The target is a DUF2732 family protein from Yersiniaceae.

Target sequence: MMQKLTQPVRNSHSVDSVLLALNAARLDERKNAAAFFSSRLEVIACYITKRALTGIEAAEALRLEAERIQNETREMN

Starting binder sequence: SLPQALKDLIAQVGDELTAPDVTPDIAVAIAYSALKQAAAIFMNFNKEHPTELKENPELNKEVVELVLALLKLIIKLFRQKIEEAKEAEANS

Predicted structure:
């Protein structure tokens, strides 16, 4: 029996539940990614303060964070 | 000047992150661009004036405080954007 027949998919409720769970998981992943980025910036700010970094050292920390993101984007291509 | 360039960047980032219709994904892109711009500002300054931050403790202190202000602004506005997104979902 072909999966394309007009007969309703027996798992209609479970398909809807899976789609809802995937959508909720995708929304959670986007919020988690933004929160992880915010947490990384908090760690960098704390590190600059607690280790009394110079302006050049602080700028290097910012450059490395930007480079990490750029490299991740390049590898996804 | 380095402090003025950093102050201008902070103002630009504040305007971009408070704009209407900025989602958390767009906010991340704005913040990453801000980090790249800050790093470029320092690289260009250090290329033109390679010893000035080392030899001028008051300038160094000022620019470190501006870097921290940039980071704190981004962190604050990120939290606001995440909360706005949560409230929009709850109201839909």
């Amino acid at each position: 029996m072909m999966q394309k027949l007009t007969q309703p998919v027996r798992n209609s409720h479970s398909v809807d539940s899976v789609l809802l769970a995937l959508n909720a998981a995708r929304l959670d992943e986007r919020k988690n990614a933004a929160a992880f980025f915010s947490s990384r910036l908090e760690v960098i700010a704390c590190y600059i303060t607690k280790r009394a970094l110079t302006g050049i050292e602080a700028a290097e920390a910012l450059r490395l964070e930007a480079e990490r993101i750029q490299n991740e984007t390049r590898e996804m291509n | 000047s380095l402090p003025q360039a950093l102050k201008d960047l902070i103002a630009q980032v504040g305007d971009e992150l408070t704009a209407p219709d900025v989602t958390p994904d767009i906010a991340v892109a704005i913040a990453y661009s801000a980090l790249k711009q800050a790093a470029a500002i320092f690289m260009n300054f250090n290329k033109e004036h390679p010893t000035e931050l080392k030899e001028n403790p008051e300038l160094n202190k000022e620019v470190v405080e501006l870097v921290l202000a940039l980071l704190k602004l981004i962190i604050k506005l990120f939290r606001q954007k995440i909360e706005e997104a949560k409230e929009a979902e709850a109201n839909s």

All structures and outcomes described here come from computation, not from laboratory measurement.

The first candidate changes the binder from L to S at position 35 and from L to R at position 71. L35, on helix 2, rests against target F37 and E65, while L71, on helix 3, sits among target L41, A45 and L62. The pair ranks far lower than the starting design, which remains the incumbent. No reliable binding arrangement emerges, so there are no new contacts to inspect. Serine probably supplies too little nonpolar surface, and arginine brings a charge into a hydrophobic patch, but their effects cannot be separated.

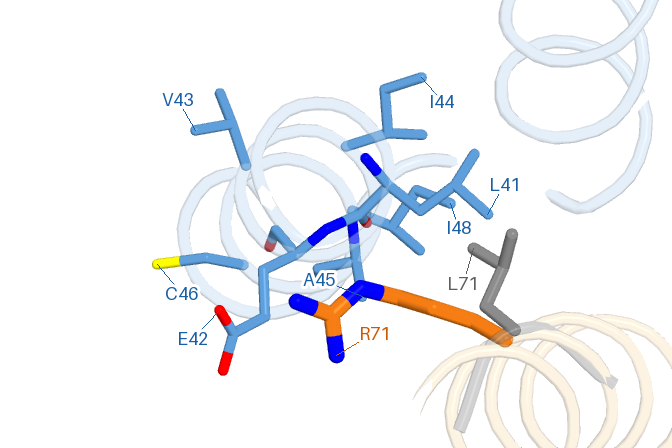
L to R at binder position 71, overlaid on the earlier design's pose, with the old side chain gray, the new one orange, and target residues including L41, A45 and I48 blue. Dashes in these pictures mark polar contacts in a single prediction; the text counts only contacts that most of the models share.

The next candidate puts aromatic rings at the same sites: L to F at position 35 and L to Y at position 71. These replace the leucines lying against target F37 and E65 and target L41, A45 and L62, respectively. Predicted binding is greatly reduced, and the binder cannot be placed with confidence. A plausible reading is that at least one ring is too bulky or rigid for a space that suits leucine.

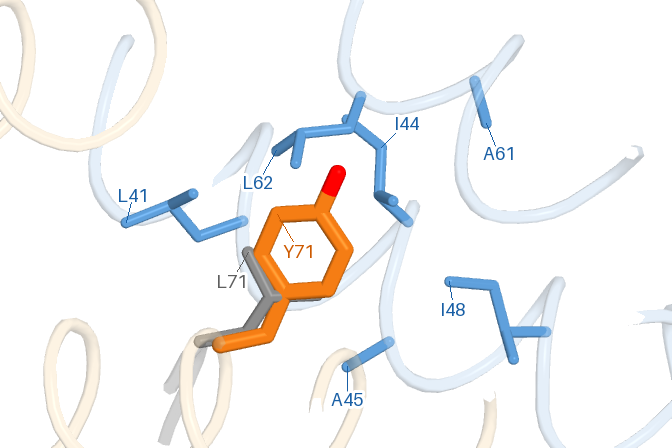
L to Y at binder position 71, beside target L41, A45, I48 and L62.

Now take F to H at position 42 together with I to S at position 75. Binder F42, on helix 2, covers target G55 and A59, and binder I75, on helix 3, meets target L41 and E42. By the score, this candidate is far inferior to the incumbent. Its placement on the target is uncertain. Both mutations make a packing residue more polar, which likely lowers the reward for burying it away from water.

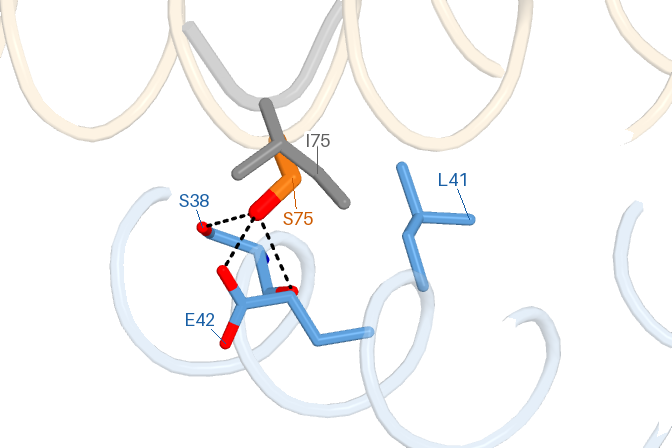
I to S at binder position 75, with target S38, L41 and E42.

A single mutation, E to K at position 89, reverses a charge near the end of helix 3, where the glutamate forms a salt bridge with target K31. The candidate ranks far worse, and no dependable model of the complex results. The likely cause is that an attractive pair gives way to neighboring positive charges. Even at the end of a helix, the sign of a charge can weigh heavily.

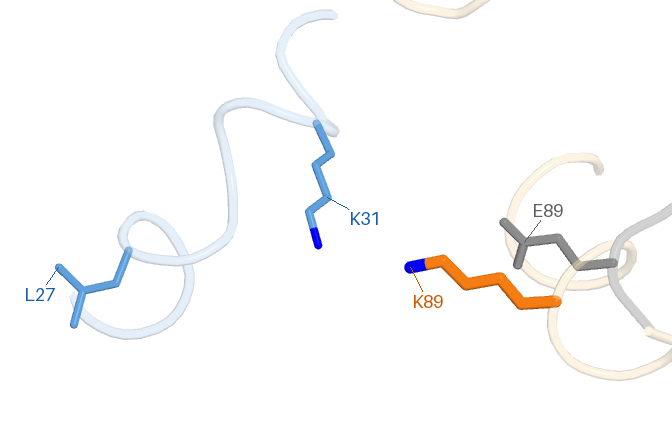
E to K at binder position 89, near target L27 and K31.

With D to E at position 25, the charge stays the same and the side chain grows by one carbon. The original aspartate, on helix 2, makes a salt bridge to target R30. Predicted binding is reduced. The glutamate finds no lasting partner, although binder Y32 gains a hydrogen bond to target Q70 and binder L35 reaches target A66. The shorter acid seems better placed to meet the arginine.

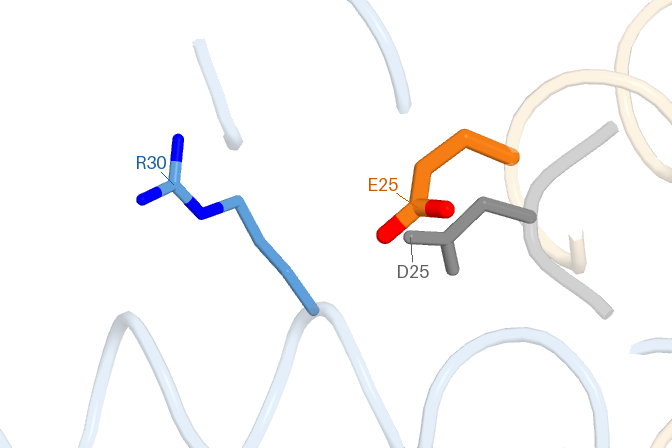
D to E at binder position 25, shown with target R30.

Consider L to W at position 71 on its own, replacing the leucine that nestles among target L41, A45 and L62. This mutation is predicted to be severely damaging, and it leaves the binder without a well-defined position. Tryptophan is hydrophobic but much larger than leucine, so crowding is a reasonable inference. A change at this one site is enough to disrupt the modelled interface.

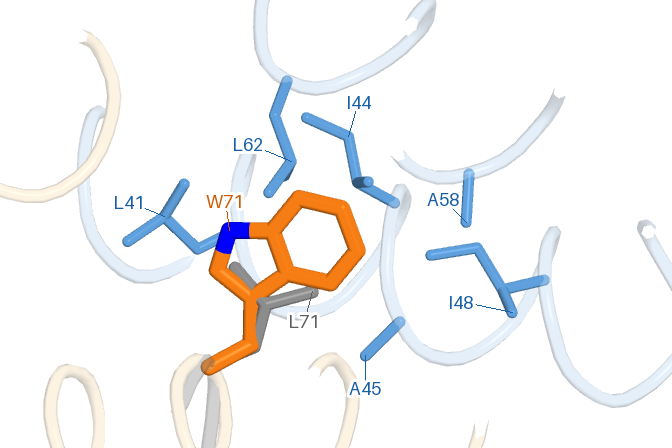
L to W at binder position 71, overlaid on the earlier design's pose among target L41, A45, A58 and L62.

The mutation K to A at position 86 trims a helix 3 lysine that has no persistent contact with the target. Predicted binding is essentially unchanged, and the starting design stays the incumbent. The alanine only grazes target K31. Apparently the lysine contributes little, and simply removing its charge gains little.

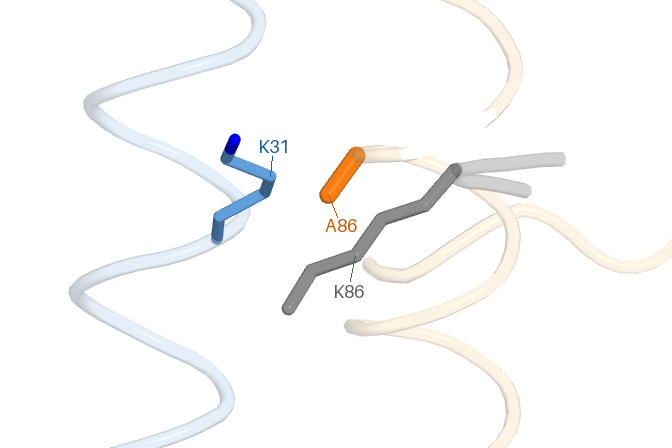
K to A at binder position 86, next to target K31.

Another candidate combines Y to L at position 32 with K to E at position 86. Binder Y32, on helix 2, leans on target I69, while binder K86 has no regular partner. The combination ranks far higher and becomes the incumbent, carrying both mutations forward. L32 lies against target A66, I69 and Q70, and E86 against target K31. Binder K36 gains a hydrogen bond to target Q70, and binder L35 trades target E65 for L62. An acid beside target K31 may be electrostatically favorable, though no salt bridge from E86 is modelled. Neither mutation is tested alone, so the credit belongs to the pair.

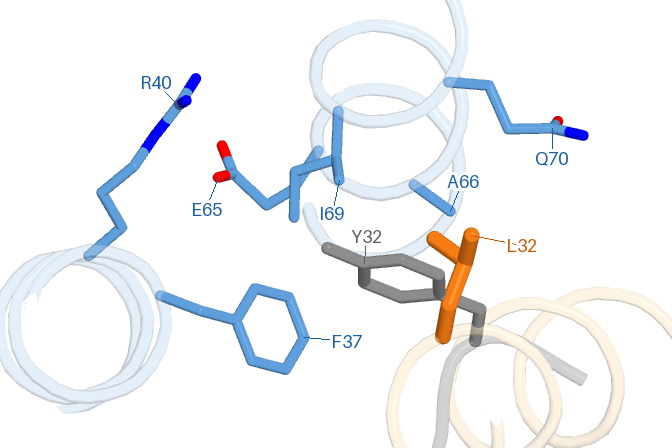
Y to L at binder position 32, with target residues including A66, I69 and Q70.

Next come N to W at position 60 and I to V at position 82, both on helix 3. Binder N60 touches target T54 and hydrogen bonds to the backbone of target G55, while binder I82 covers target A34 and A35. The candidate falls far below the incumbent in rank, with no trustworthy bound structure. Tryptophan may be unable to reproduce the compact hydrogen bond, and valine offers less packing surface. Either or both could be responsible.

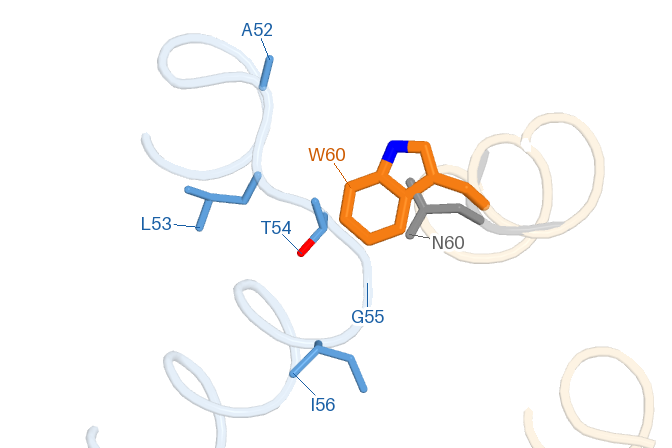
N to W at binder position 60, overlaid on the earlier design's pose near target T54, G55 and I56.

The mutation F to T at position 78 removes a helix 3 ring that, in the incumbent, contacts target A34, F37 and S38. Predicted binding is improved, and T78 joins the incumbent. The threonine only brushes target A34 and S38, while binder R79 gains a hydrogen bond to that serine. Elsewhere, binder D25 loses its salt bridge to target R30, and binder L32 and L35 part from target Q70 and L41, respectively. These contacts do not readily explain the gain. Perhaps a smaller residue lets the helix settle more comfortably.

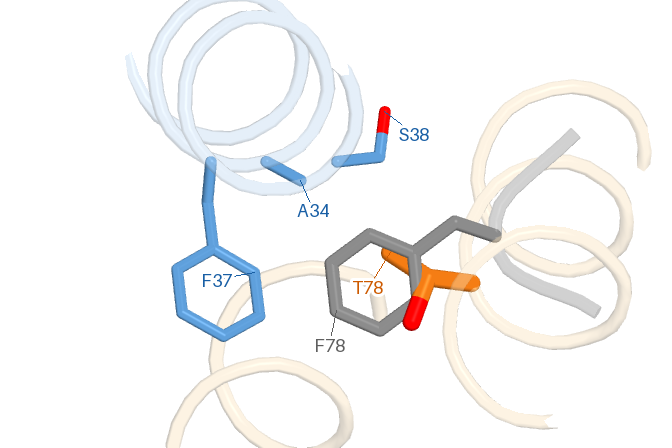
F to T at binder position 78, facing target A34, F37 and S38.

On helix 2, A to F at position 31 enlarges a residue that touches target F37. The mutation is predicted to be tolerated, with about the same rank, and is not kept. The ring reaches target L41 as well as F37. Binder D25 recovers its salt bridge and binder L32 and L35 add packing, but binder R79 loses its hydrogen bond to target S38. There appears to be room here, though filling it brings no net benefit.

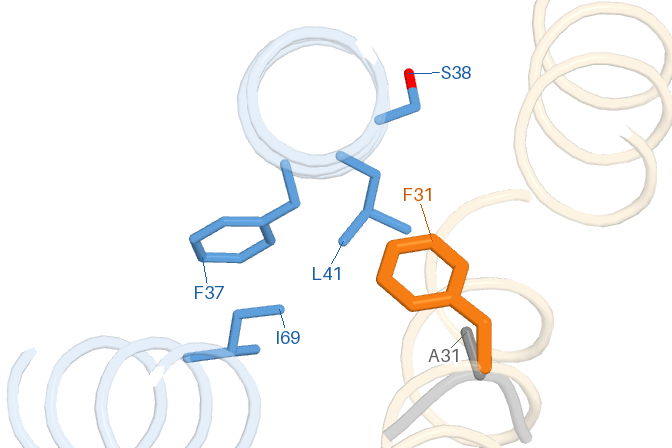
A to F at binder position 31, alongside target F37, S38, L41 and I69.

Two basic side chains change in the following candidate: K to S at position 36 and R to T at position 79. Binder K36 hydrogen bonds to target Q70, and binder R79 has a hydrogen bond to target S38 and a salt bridge to target E42. The result is inferior by the score. S36 makes only faint contact with target A66, as does T79 with target S38. The short replacements probably cannot span the gap to form the old polar bonds, and the return of binder D25's salt bridge, with some extra helix 2 packing, does not compensate.

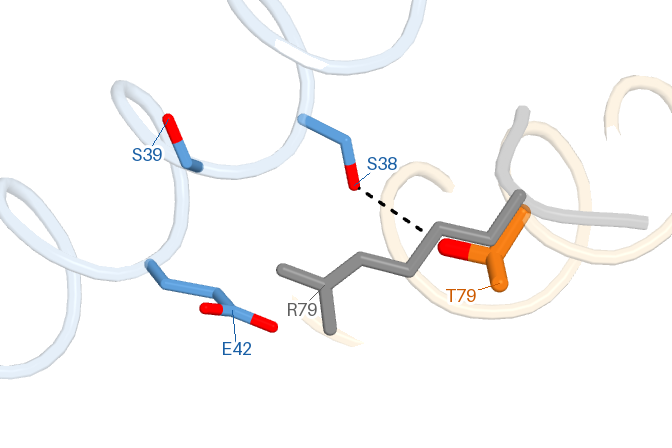
R to T at binder position 79, opposite target S38, S39 and E42.

Now F to Q at position 42 is paired with V to L at position 64. The phenylalanine lies over target G55 and A59, and the valine, on helix 3, meets T54 in a target loop. Predicted binding is sharply reduced. Q42 retains only target A59, while L64 contacts target I48 instead of T54. A polar amide on a nonpolar surface could be costly, as could the altered fit beside the loop, and this pairing does not distinguish them.

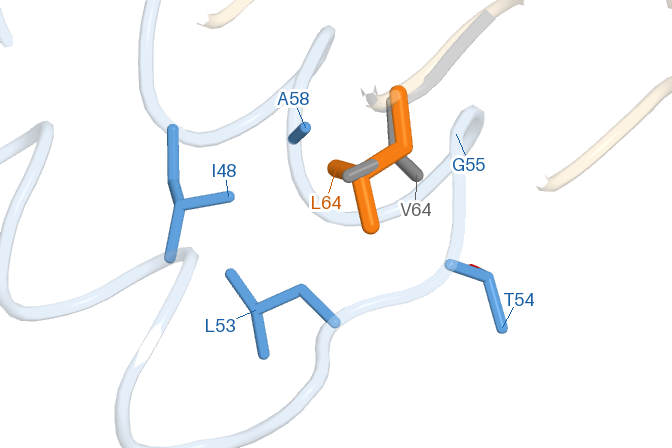
V to L at binder position 64, with target I48, L53, T54, G55 and A58.

With T to V at position 78, a methyl group replaces the hydroxyl of a residue that lightly touches target A34 and S38. The candidate ranks about level with the incumbent, so threonine stays. Valine sits more firmly against target A34, while binder P24 loses contact with target K31. Since these similarly shaped residues fare alike, threonine's advantage over phenylalanine likely reflects size more than polarity.

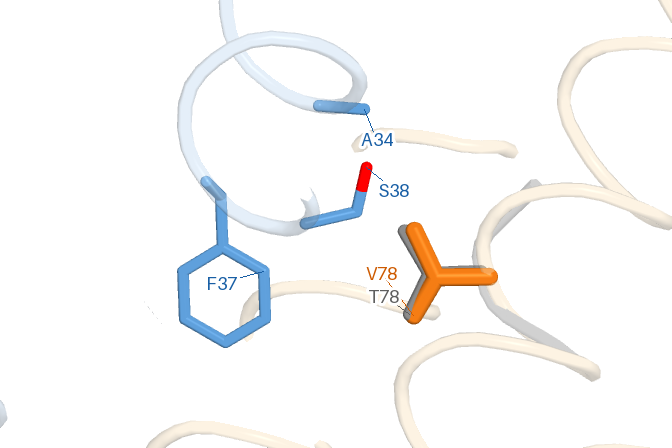
T to V at binder position 78, beside target A34, F37 and S38.

Another candidate adds positive charge along helix 3, through L to R at position 71 and I to K at position 82. The leucine contacts target L41, A45 and L62, and the isoleucine now contacts target K31, A34 and A35. The pair ranks much worse and yields no convincing complex. Burying arginine among nonpolar residues is presumably expensive, and the new lysine may also be repelled by target K31.

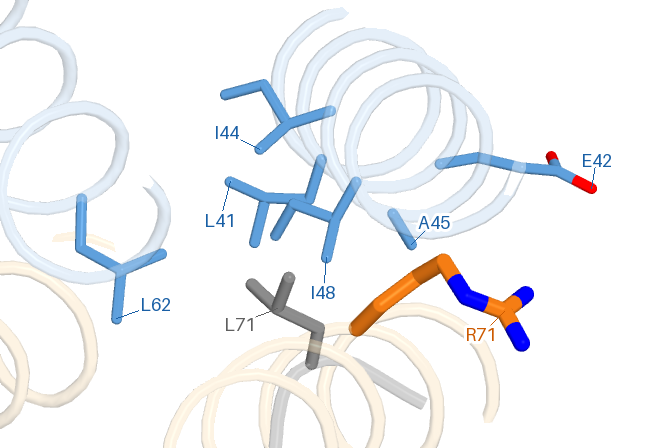
L to R at binder position 71, overlaid on the earlier design's pose beside target L41, A45, I48 and L62.

On helix 2, L to Y at position 32 restores the starting residue, and F to V at position 42 accompanies it. Beforehand, binder L32 touches target A66 and I69, and binder F42 touches target G55 and A59. This candidate is superior by the score, and both mutations pass into the new incumbent. Y32 extends to target Q70, V42 keeps target A59, and binder M43 gains contact with target A59 and E60. Binder K36 exchanges its hydrogen bond to target Q70 for packing against target A66. Valine may keep the site nonpolar while making room for the methionine, though its share is not isolated. Evidently a high rank does not require leucine at position 32.

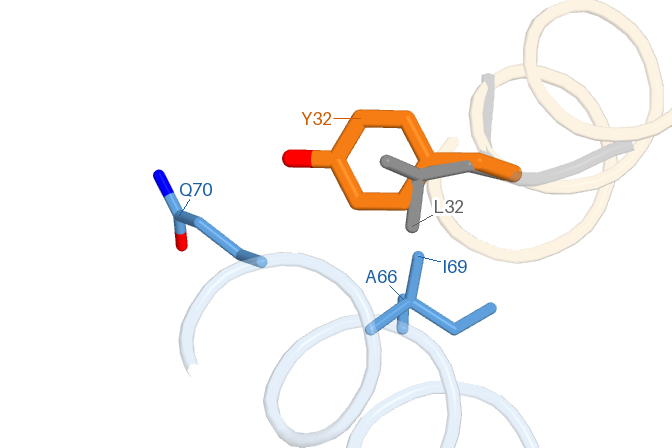
L to Y at binder position 32, with target A66, I69 and Q70.

The mutation A to L at position 39 enlarges a helix 2 residue that rests against target R63. It ranks lower than the incumbent. Leucine touches target A59 as well as R63, and binder M43 reaches target I56, but binder Y32, L35 and K36 lose contact with target Q70, L62 and A66, respectively. The extra bulk may act as a wedge that loosens packing along the helix.

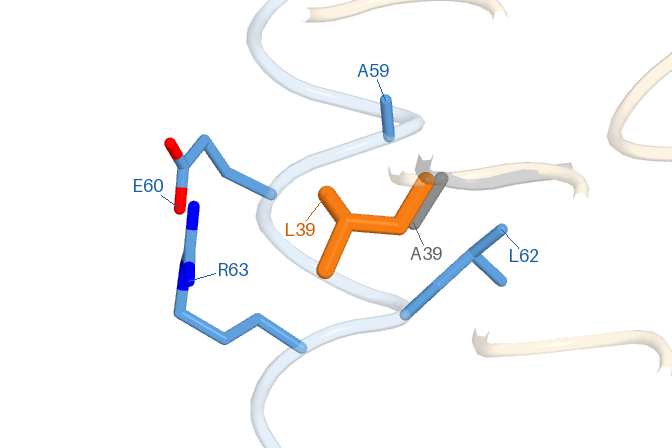
A to L at binder position 39, near target A59, E60, L62 and R63.

Consider L to M at position 35 combined with L to F at position 68. Binder L35 meets target F37, L62 and E65, while binder L68, on helix 3, meets target A45 and I48. Together the mutations are predicted to be damaging, and the incumbent stands. M35 keeps the leucine's partners and adds target L41, whereas F68 keeps target A45 but loses I48. Binder K72 also gains a salt bridge to target E42. The ring may fit less well, or methionine's flexibility may carry a cost, but the contacts do not settle which.

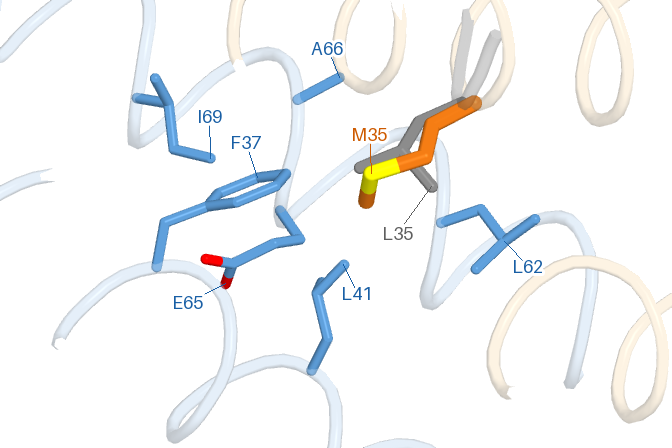
L to M at binder position 35, among target residues including F37, L41, L62 and E65.

The best design overall is this last incumbent, which ranks far higher than the start and has a confidently predicted interface. Its net mutations are F to V at position 42, F to T at position 78 and K to E at position 86.

Final binder sequence: SLPQALKDLIAQVGDELTAPDVTPDIAVAIAYSALKQAAAIVMNFNKEHPTELKENPELNKEVVELVLALLKLIIKLTRQKIEEAEEAEANS

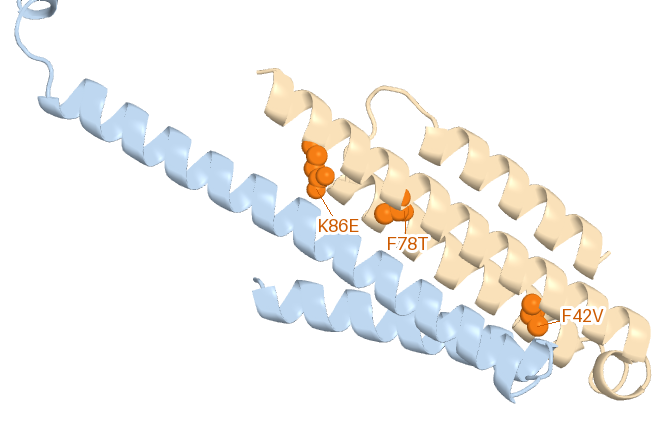
The whole final complex, with the target pale blue, the binder pale orange, and the side chains that differ from the start as orange spheres.

For this target, the predictions favor a closely fitted hydrophobic core carried by helices 2 and 3. Binder L35, L68, L71 and I75 cover the surface formed by target F37, L41, A45, I48 and L62, and medium aliphatic side chains appear to suit it. The evidence is strongest at binder position 71, where tryptophan alone, and every pair containing arginine or tyrosine there, ranks far lower. The other core positions, like binder V64 and I82, are tested only in pairs.

Around that core, the predictions favor modest size on the binder: alanine at 39, threonine or valine at 78, and valine at 42 in company with tyrosine at 32. Position 31 accepts either alanine or phenylalanine.

At the rim, the favored binder presents acids to target K31, most clearly at position 89 and possibly at 86, and aspartate in preference to glutamate at 25, facing target R30. Paired mutations also support keeping binder N60 for the backbone of target G55, and binder R79 for target S38 and E42. The changes to avoid, according to the predictions, are charged, polar or oversized residues in the core, added bulk at binder position 39, and new positive charge facing target K31.